The target was a bacterial CBS domain-containing protein, with this sequence: MPGKVSDYMTRKLITISPEKGIREAYFLMRDKDIRHLPVVENDALVGIISDRQLRRPNWADESPDIEHPYLLSDDLTVGDVMIKDIITCHTYETLSKANQKLLDHNIGAMPVLDKTGDLVGMLSAVDLLAALQDILKREKSQKKLRT

The starting design was a 64-residue minibinder: SEKVERALKLYNDYKKELKEKYEKVKEEMKAKGYSDSQIEEYFQISVEYALEQFLLKLIQAVLQ

Predicted starting complex, target first:
């Protein structure tokens, strides 16, 4: 069961190009209330960047230093820091397989490709939560129709 | 199903528990001299990641 990635993926993509500054990427994610941006150049997916990647404080990972908080650089571009080994899924994949892929790679969202390899959406943990809730609603409706 | 309802309840209970725990941590960090922005970053990074991964684990258990 239940659906495929295409049934629940977010289709309205917000993207960024690799020459943009990382501060612009950070504030775009905050303004749009998204935590991952696919990086697109010449209509091709070339990377991914996340807000966690840009805000990761030194004191949270290593020996914390209160006086040196993690700061966004004015000089770095998206291309300088983006993840190029992109974990993706396909529109036709099951939700279970896609969810496992997110778990296996310790990520919260990934780009979705169609059969031709074109970027057509994003799939996130929030999308999968919505899918779970939708499955429950369908099961309750089907049970009532039988009784 | 009962599995889905249980998973959603566990997620919401964990979310509430983390928020309550975080409020205590926030007060301790203020007492130690952390700025509001440092506290906000710690909360967003640590709590958001934990909730996201917990949710994915719950979803996988239901879908399997």
């Amino acid at each position: 069961m239940p659906g495929k990635v295409s049934d629940y993926m977010t289709r309205k993509l917000i993207t960024i190009s690799p020459e943009k500054g990382i501060r612009e990427a950070y504030f775009l994610m905050r303004d749009k209330d998204i935590r991952h941006l696919p990086v697109v150049e010449n209509d091709a997916l070339v990377g991914i960047i996340s807000d966690r990647q840009l805000r990761r404080p030194n004191w949270a990972d290593e020996s914390p230093d209160i006086e040196h908080p993690y700061l966004l650089s004015d000089d770095l571009t998206v291309g300088d820091v983006m993840i190029k080994d992109i974990i993706t899924c396909h529109t036709y994949e099951t939700l279970s397989k896609a969810n496992q892929k997110l778990l296996d790679h310790n990520i919260g969202a990934m780009p979705v490709l169609d059969k031709t390899g074109d970027l057509v959406g994003m799939l996130s943990a929030v999308d999968l939560l919505a899918a779970l809730q939708d499955i429950l609603k369908r099961e309750k409706s089907q049970k009532k129709l039988r009784t | 199903s009962e599995k889905v309802e249980r998973a959603l309840k566990l997620y919401n209970d964990y979310k509430k528990e983390l928020k309550e725990k975080y409020e205590k941590v926030k007060e301790e960090m203020k007492a130690k001299g952390y700025s509001d922005s440092q506290i906000e970053e710690y909360f967003q990074i640590s709590v958001e990641y934990a909730l996201e991964q917990f949710l994915l684990k719950l979803i996988q258990a239901v879908l399997q």

The site combined a hydrophobic helical surface, including the target's Leu102, Leu103, Ala125, Leu128, Leu129 and Leu132, with polar residues such as Asn99 and Asn106 and a basic patch around Arg35, Arg52 and Arg55. The binder met it with two helices, chiefly the second. Every structure and every change in binding here was computed, and none was measured.

## Round 1: positions 41 and 49

E41D and Y49H changed the second helix, where Glu41 grazed the target's Arg55 and Pro57, and Tyr49 lay against its Arg52. The pair was predicted to bind more tightly and became the current lead.

Asp41 formed a salt bridge with Arg55, while His49 kept the Arg52 contact and hydrogen-bonded to the target's Asn106. Either polar link could explain the gain.

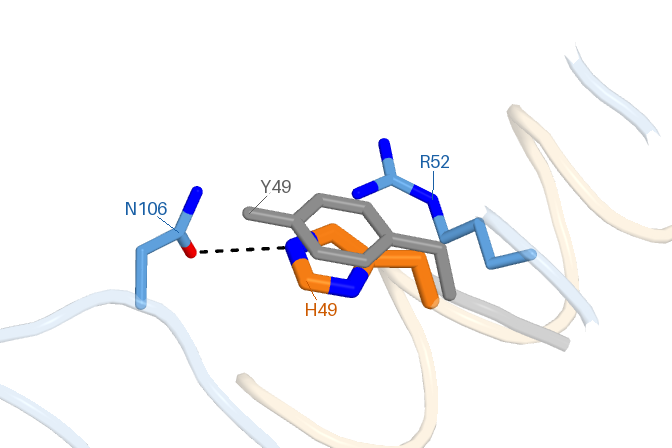
Y49H beside the target's Arg52 and Asn106, with the old side chain gray, the new one orange and target residues blue. Here and below, any dashes link polar atoms that lie close in one sampled model; the discussion ignores those that don't recur across predictions.

## Round 2: positions 41 and 49 again

D41E and H49M replaced the binder's partners for the target's Arg55, Arg52 and Asn106. The computed effect on binding was unfavorable, so the lead stood.

Glu41 traded the salt bridge for a hydrogen bond to the target's Tyr26, and Met49 touched only Arg52. Methionine cannot hydrogen-bond as histidine does, which may have mattered, though the replacements were not separated.

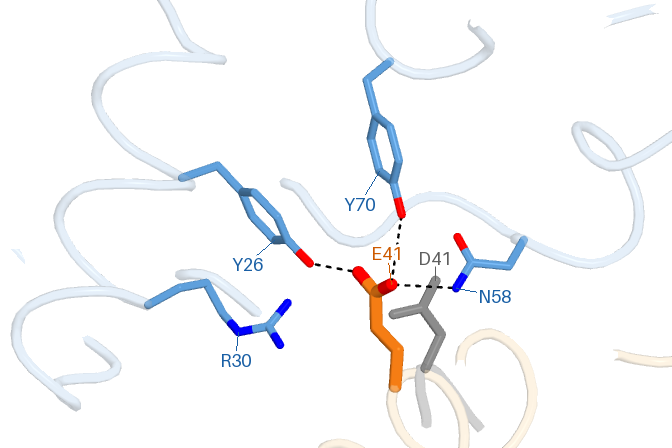
D41E, with the old binder laid onto the new pose, near the target's Tyr26, Arg30, Asn58 and Tyr70.

## Round 3: positions 5 and 62

E5V replaced a glutamate that touched the target's Leu136 and paired with Lys140, and V62A shortened a side chain on its Leu132. Against the current lead, they likely tied on predicted binding and were not kept.

Val5 made no lasting contact, while Ala62 still reached Leu132. The salt bridge to Lys140 appeared dispensable.

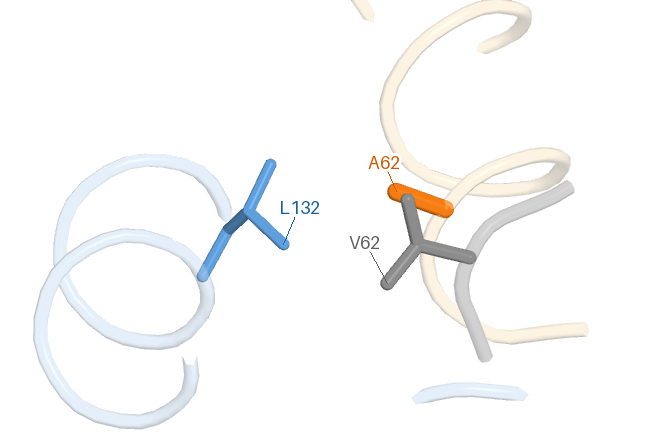
V62A beside the target's Leu132.

## Round 4: positions 52 and 56

E52L and L56F came next. The binder's Glu52 rested on the target's Gly108 and Ala125, and its Leu56 sat among Leu102, Leu103 and Ala125. With both, the model suggested far less avid binding, and they were dropped.

Leu52 only brushed its neighbors, while Phe56 reached further, to Gly108 and Leu128. Removing an acid near the basic patch may have been costly, but this round alone could not assign blame.

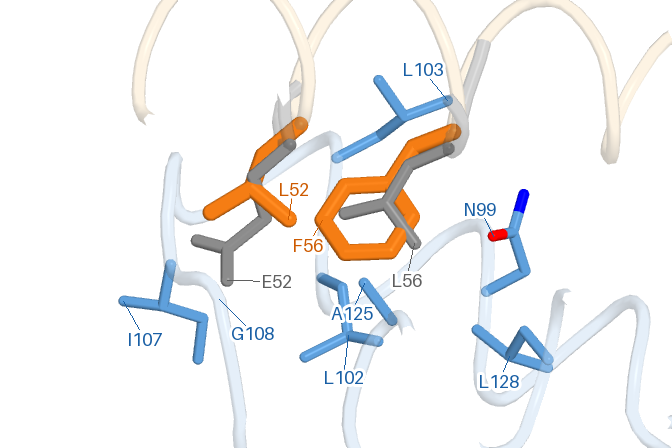
L56F and E52L with the target's Asn99, Leu102, Leu103, Gly108, Ala125 and Leu128.

## Round 5: positions 4 and 8

V4I and L8F enlarged first-helix residues that shared the target's Leu132, with Val4 also on Leu136 and Leu8 on Gln133. Predicted binding stayed put, as did the lead.

Ile4 added the target's Ile135, and Phe8 exchanged Leu132 for Leu129. The extra bulk seemed to rearrange the packing without improving it.

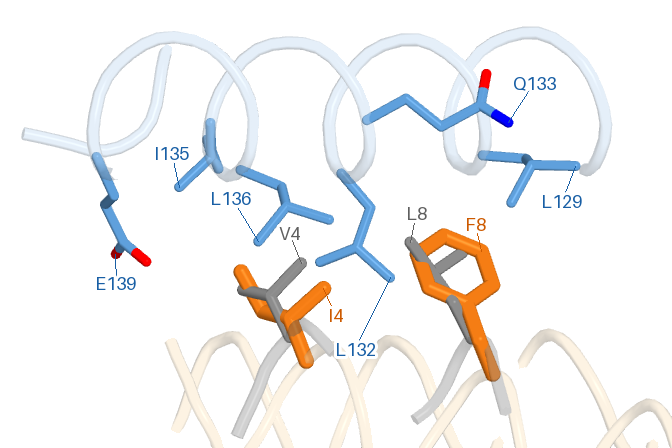
V4I and L8F along the target's Leu129, Leu132, Gln133, Ile135, Leu136 and Glu139.

## Round 6: positions 2 and 48

E2G removed a side chain with no regular target partner, and E48Q neutralized one that paired with the target's Arg35. They yielded a tighter binder in the prediction, and both were carried forward.

Gly2 stayed clear of the target, and Gln48 only skimmed Arg35, so the new contacts did not explain the gain. Glu48 had started out near the target's Asp51, and relief of that repulsion was one possibility.

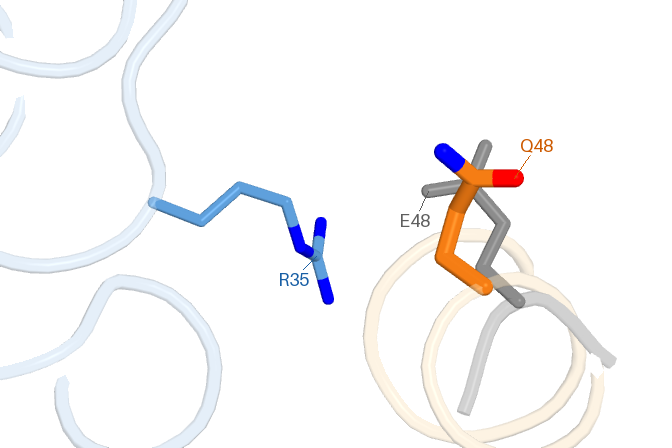
E48Q beside the target's Arg35.

## Round 7: positions 56 and 64

L56F returned, now with Q64H. The binder's Leu56 lay among the target's Asn99, Leu102, Leu103 and Ala125, while Gln64 lightly touched Ser96 and Gln100. The variant was predicted to bind much like the current lead and was set aside.

Phe56 again reached Gly108 and Leu128, His64 made no lasting contact, and the binder's Gln60 lost hydrogen bonds to Ser96 and Asn99. The ring evidently fitted, which pointed suspicion for round 4 toward E52L.

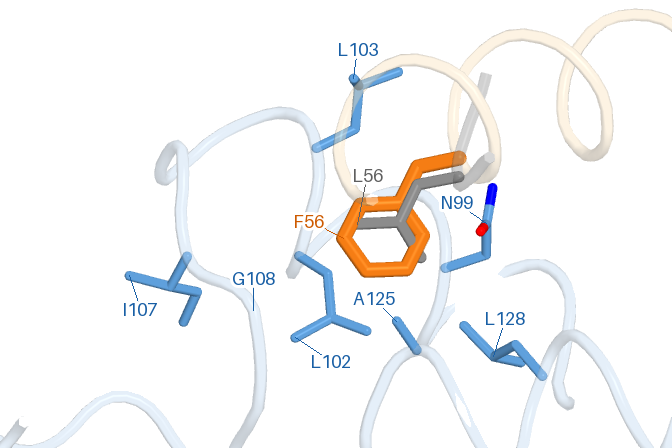
L56F among the target's Asn99, Leu102, Leu103, Gly108, Ala125 and Leu128.

## Round 8: positions 8 and 60

L8F was paired with Q60M. The binder's Leu8 touched the target's Leu132, and its Gln60 hydrogen-bonded to Ser96, Asn99 and the Gln100 backbone. The predicted effect was unfavorable, and neither was kept.

Phe8 spread onto the target's Leu129, Gln133 and Leu136, but Met60 made only packing contacts, with Asn99 and Leu103. Since L8F had been tolerated in round 5, the lost hydrogen bonds were the likelier cause.

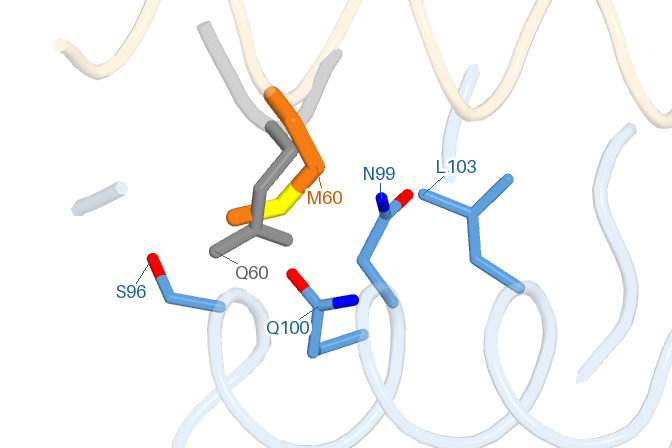
Q60M facing the target's Ser96, Asn99, Gln100 and Leu103.

## Round 9: positions 41 and 62

D41N removed the charge that paired with the target's Arg55, and V62A trimmed a contact with its Leu132. Predicted binding was a likely tie, leaving the lead in place.

Asn41 hydrogen-bonded to the target's Arg55 and the backbone of its Arg56, while Ala62 scarcely reached Leu132. A short polar side chain apparently sufficed at 41, even uncharged.

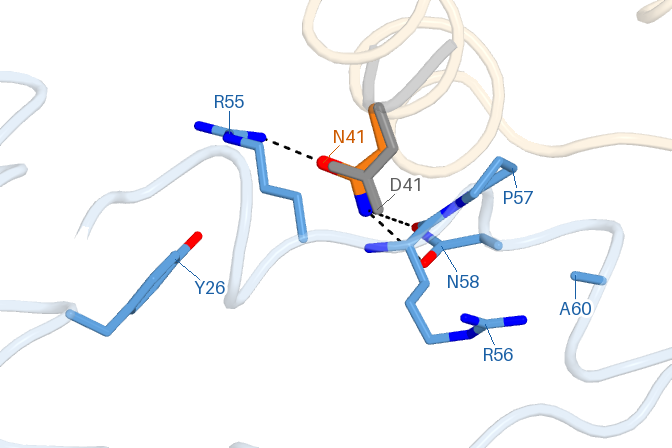
D41N near the target's Tyr26, Arg55, Arg56 and Asn58.

## Round 10: positions 4, 44 and 56

V4A, Q44R and L56F came together. The binder's Val4 touched the target's Leu132, Ile135 and Leu136, Gln44 grazed Arg35, and Leu56 occupied the hollow by Leu102 and Leu103. With these, the model suggested more avid binding, and the variant became the current lead.

The backbone of binder residues 3 and 4 now hydrogen-bonded to the target's Glu139, and Phe56 added Gly108 and Leu128. Arg44 sat near the like-charged Arg30, hardly an obvious benefit. The smaller Ala4 may have let the first helix settle closer, though no replacement was isolated.

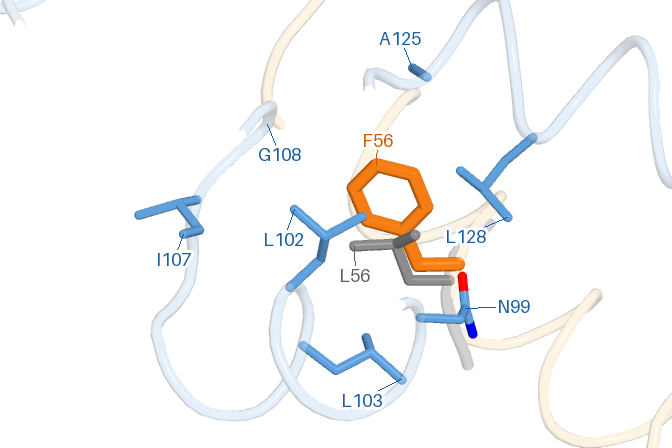
L56F surrounded by the target's Asn99, Leu102, Leu103, Gly108, Ala125 and Leu128.

## Round 11: positions 38 and 52

Q38D changed a residue just within reach of the target's Pro69, and E52D shortened the glutamate that now paired with its Arg35 and touched Ala125. Computed binding held steady, so the lead was unchanged.

Asp52 preserved both contacts, suggesting that charge mattered more than length there. Asp38 gained a salt bridge to the target's Arg55 without evident benefit.

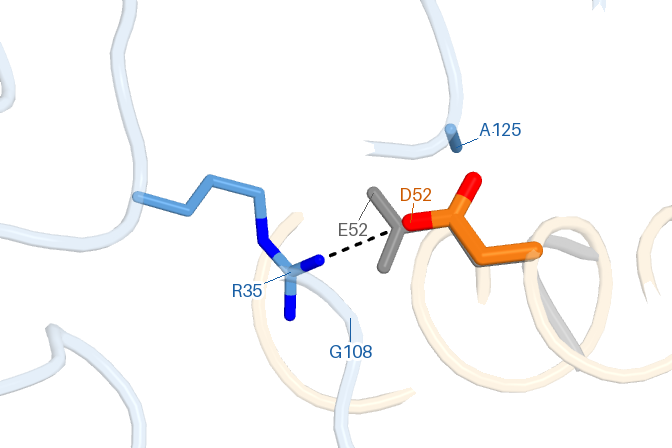
E52D with the target's Arg35, Gly108 and Ala125.

## Round 12: positions 5 and 63

E5R reversed a charge beside the target's Leu136 and Glu139, and L63M altered a contact with its Pro2 and Ser96. They yielded a binder predicted to match the current lead and were not adopted.

Arg5 kept its contacts but approached the target's like-charged Lys143, while Met63 added Leu95 and Ile135. Both edges of the interface seemed tolerant.

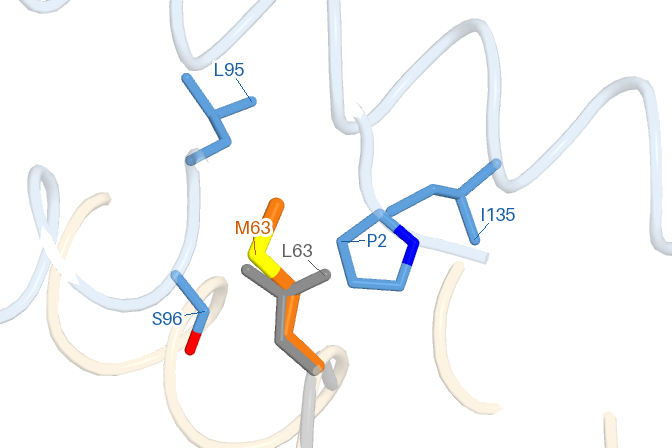
L63M among the target's Pro2, Leu95, Ser96 and Ile135.

## Round 13: positions 46 and 56

S46T changed a serine that brushed the target's Arg56, and F56Y added a hydroxyl to the binder's ring between Leu102, Gly108 and Ala125. The variant was expected to bind just like the current lead, which stayed.

Thr46 had no steady partner. Tyr56 hydrogen-bonded to the backbone of the target's Gly108 and Ala125, perhaps only repaying the cost of taking its hydroxyl out of water.

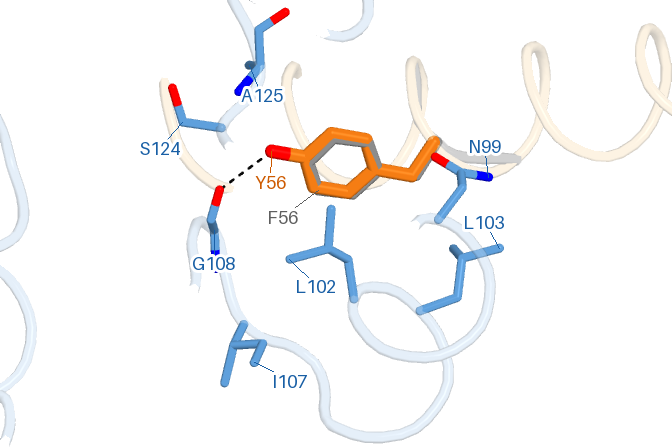
F56Y with the target's Leu102, Leu103, Gly108, Ser124 and Ala125.

## Round 14: positions 31 and 56

A31G altered a residue away from the interface, and F56L removed the ring that reached the target's Gly108 and Leu128. The computed call was neutral, and the lead was retained.

Gly31 remained out of contact, and Leu56 gave up Gly108 and Leu128 but still met Leu102, Leu103 and Ala125. As in round 7, leucine and phenylalanine looked interchangeable, so round 10 probably owed more to its other replacements.

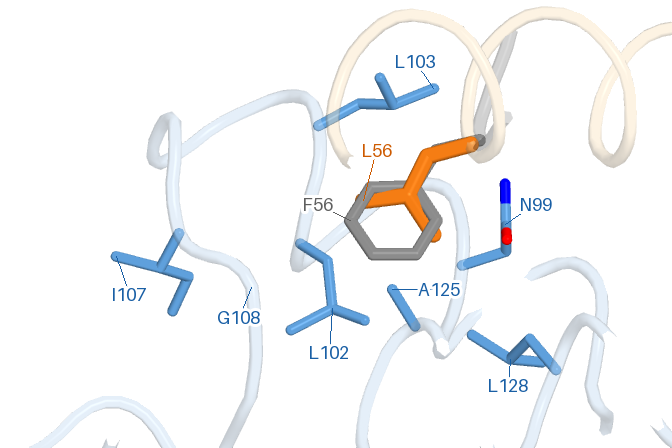
F56L among the target's Asn99, Leu102, Leu103, Gly108, Ala125 and Leu128.

## Round 15: positions 42 and 52

Y42F changed a tyrosine with no consistent target contact, and E52P replaced the partner of the target's Arg35 and Ala125. Against the current lead, they likely lost on predicted binding and were discarded.

Phe42 found no partner either, and Pro52 kept only Ala125. The missing salt bridge was a plausible cause, and proline may also have strained the helix.

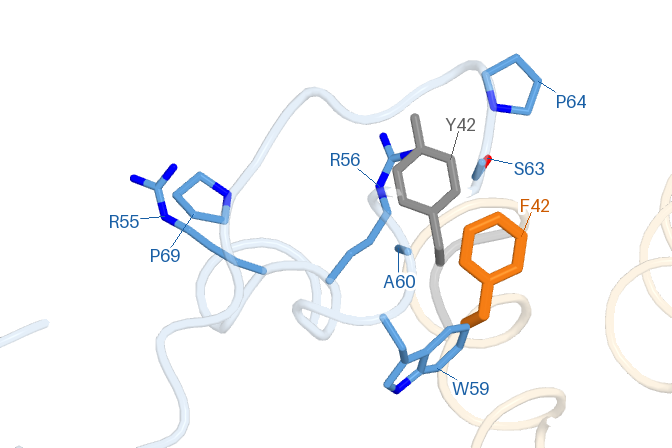
Y42F with the target's Arg55, Arg56, Trp59, Pro64 and Pro69.

## Round 16: positions 37, 38 and 57

S37D, Q38D and K57Q altered outlying binder residues: Ser37 had no regular partner, while Gln38 and Lys57 skimmed the target's Pro69 and Leu103, respectively. The model suggested binding just as avid as before, and the lead stood.

Asp37 paired with the target's Arg30, Asp38 engaged Arg55 and Asn58, and Gln57 still grazed Leu103. Salt bridges at the rim compete with water, which may explain their small return.

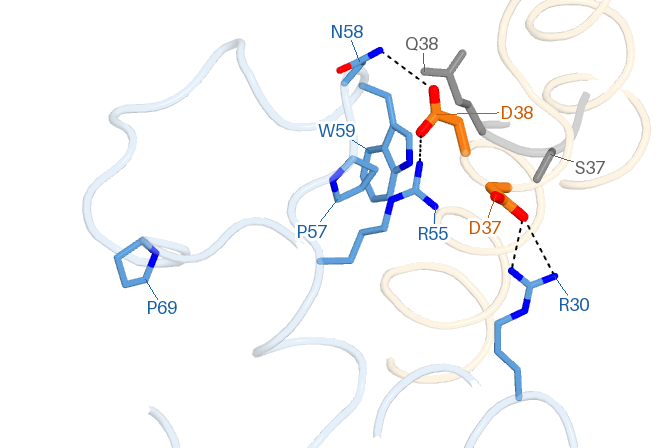
Q38D and S37D near the target's Arg30, Arg55, Asn58 and Pro69.

## Round 17: positions 4 and 52

A4K lengthened a residue nestled against the target's Ile135, Leu136 and Glu139, and E52A removed the acid facing its Arg35. Predicted binding went down, and both were dropped.

Lys4 formed a salt bridge with Glu139, but the backbone hydrogen bonds from binder residues 3 and 4 vanished. Ala52 hardly reached Ala125 and lost Arg35. Either could have hurt, although every variant lacking an acid at 52 had fared worse.

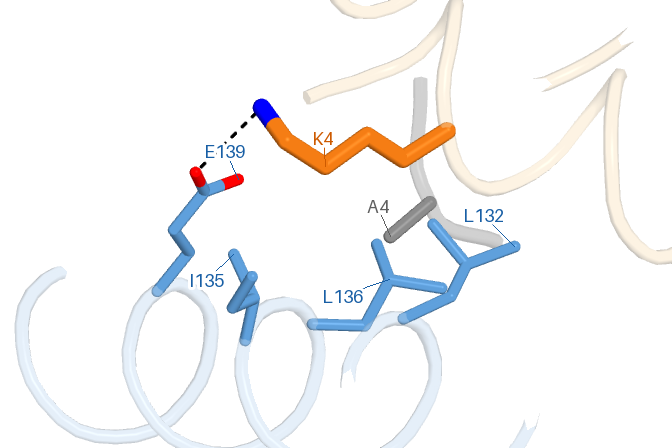
A4K beside the target's Leu132, Ile135, Leu136 and Glu139.

The best design overall came from round 10, and its predicted binding was far better than the start's. It carried E2G, V4A, E41D, Q44R, E48Q, Y49H and L56F: SGKAERALKLYNDYKKELKEKYEKVKEEMKAKGYSDSQIEDYFRISVQHALEQFLFKLIQAVLQ

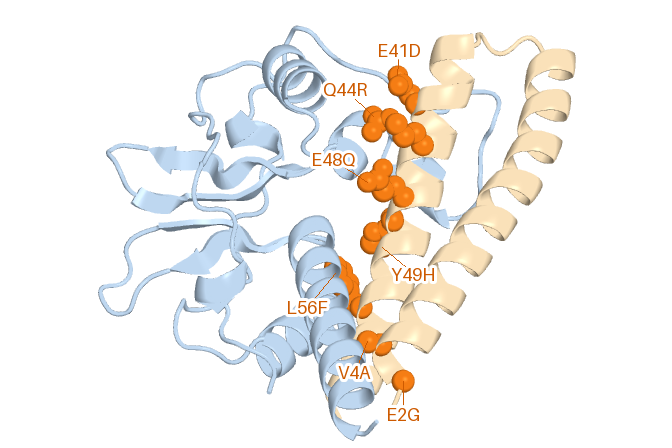
The final complex, with the target pale blue, the binder pale orange and the side chains that differ from the start as orange spheres.

For this target, the predictions favored a hydrophobic core flanked by well-placed polar groups. The binder's Leu55, Ile59 and residue 56 covered the target's surface from Leu102 to Leu132, with leucine, phenylalanine or tyrosine all serving at 56. Beside that core, they favored an acid at binder position 52 for Arg35, glutamine at 60 for Ser96, Asn99 and Gln100, and histidine at 49 for Arg52 and Asn106. Aspartate or asparagine suited 41, while neutral glutamine at 48 and small alanine at 4 each accompanied a gain.

Because replacements always came in groups, these preferences remain inferences. The predictions argued against leucine, proline or alanine at 52, and against trading the hydrogen-bonding side chains at 49 and 60 for methionine. Extra bulk on the first helix and extra salt bridges at the rim brought no predicted advantage.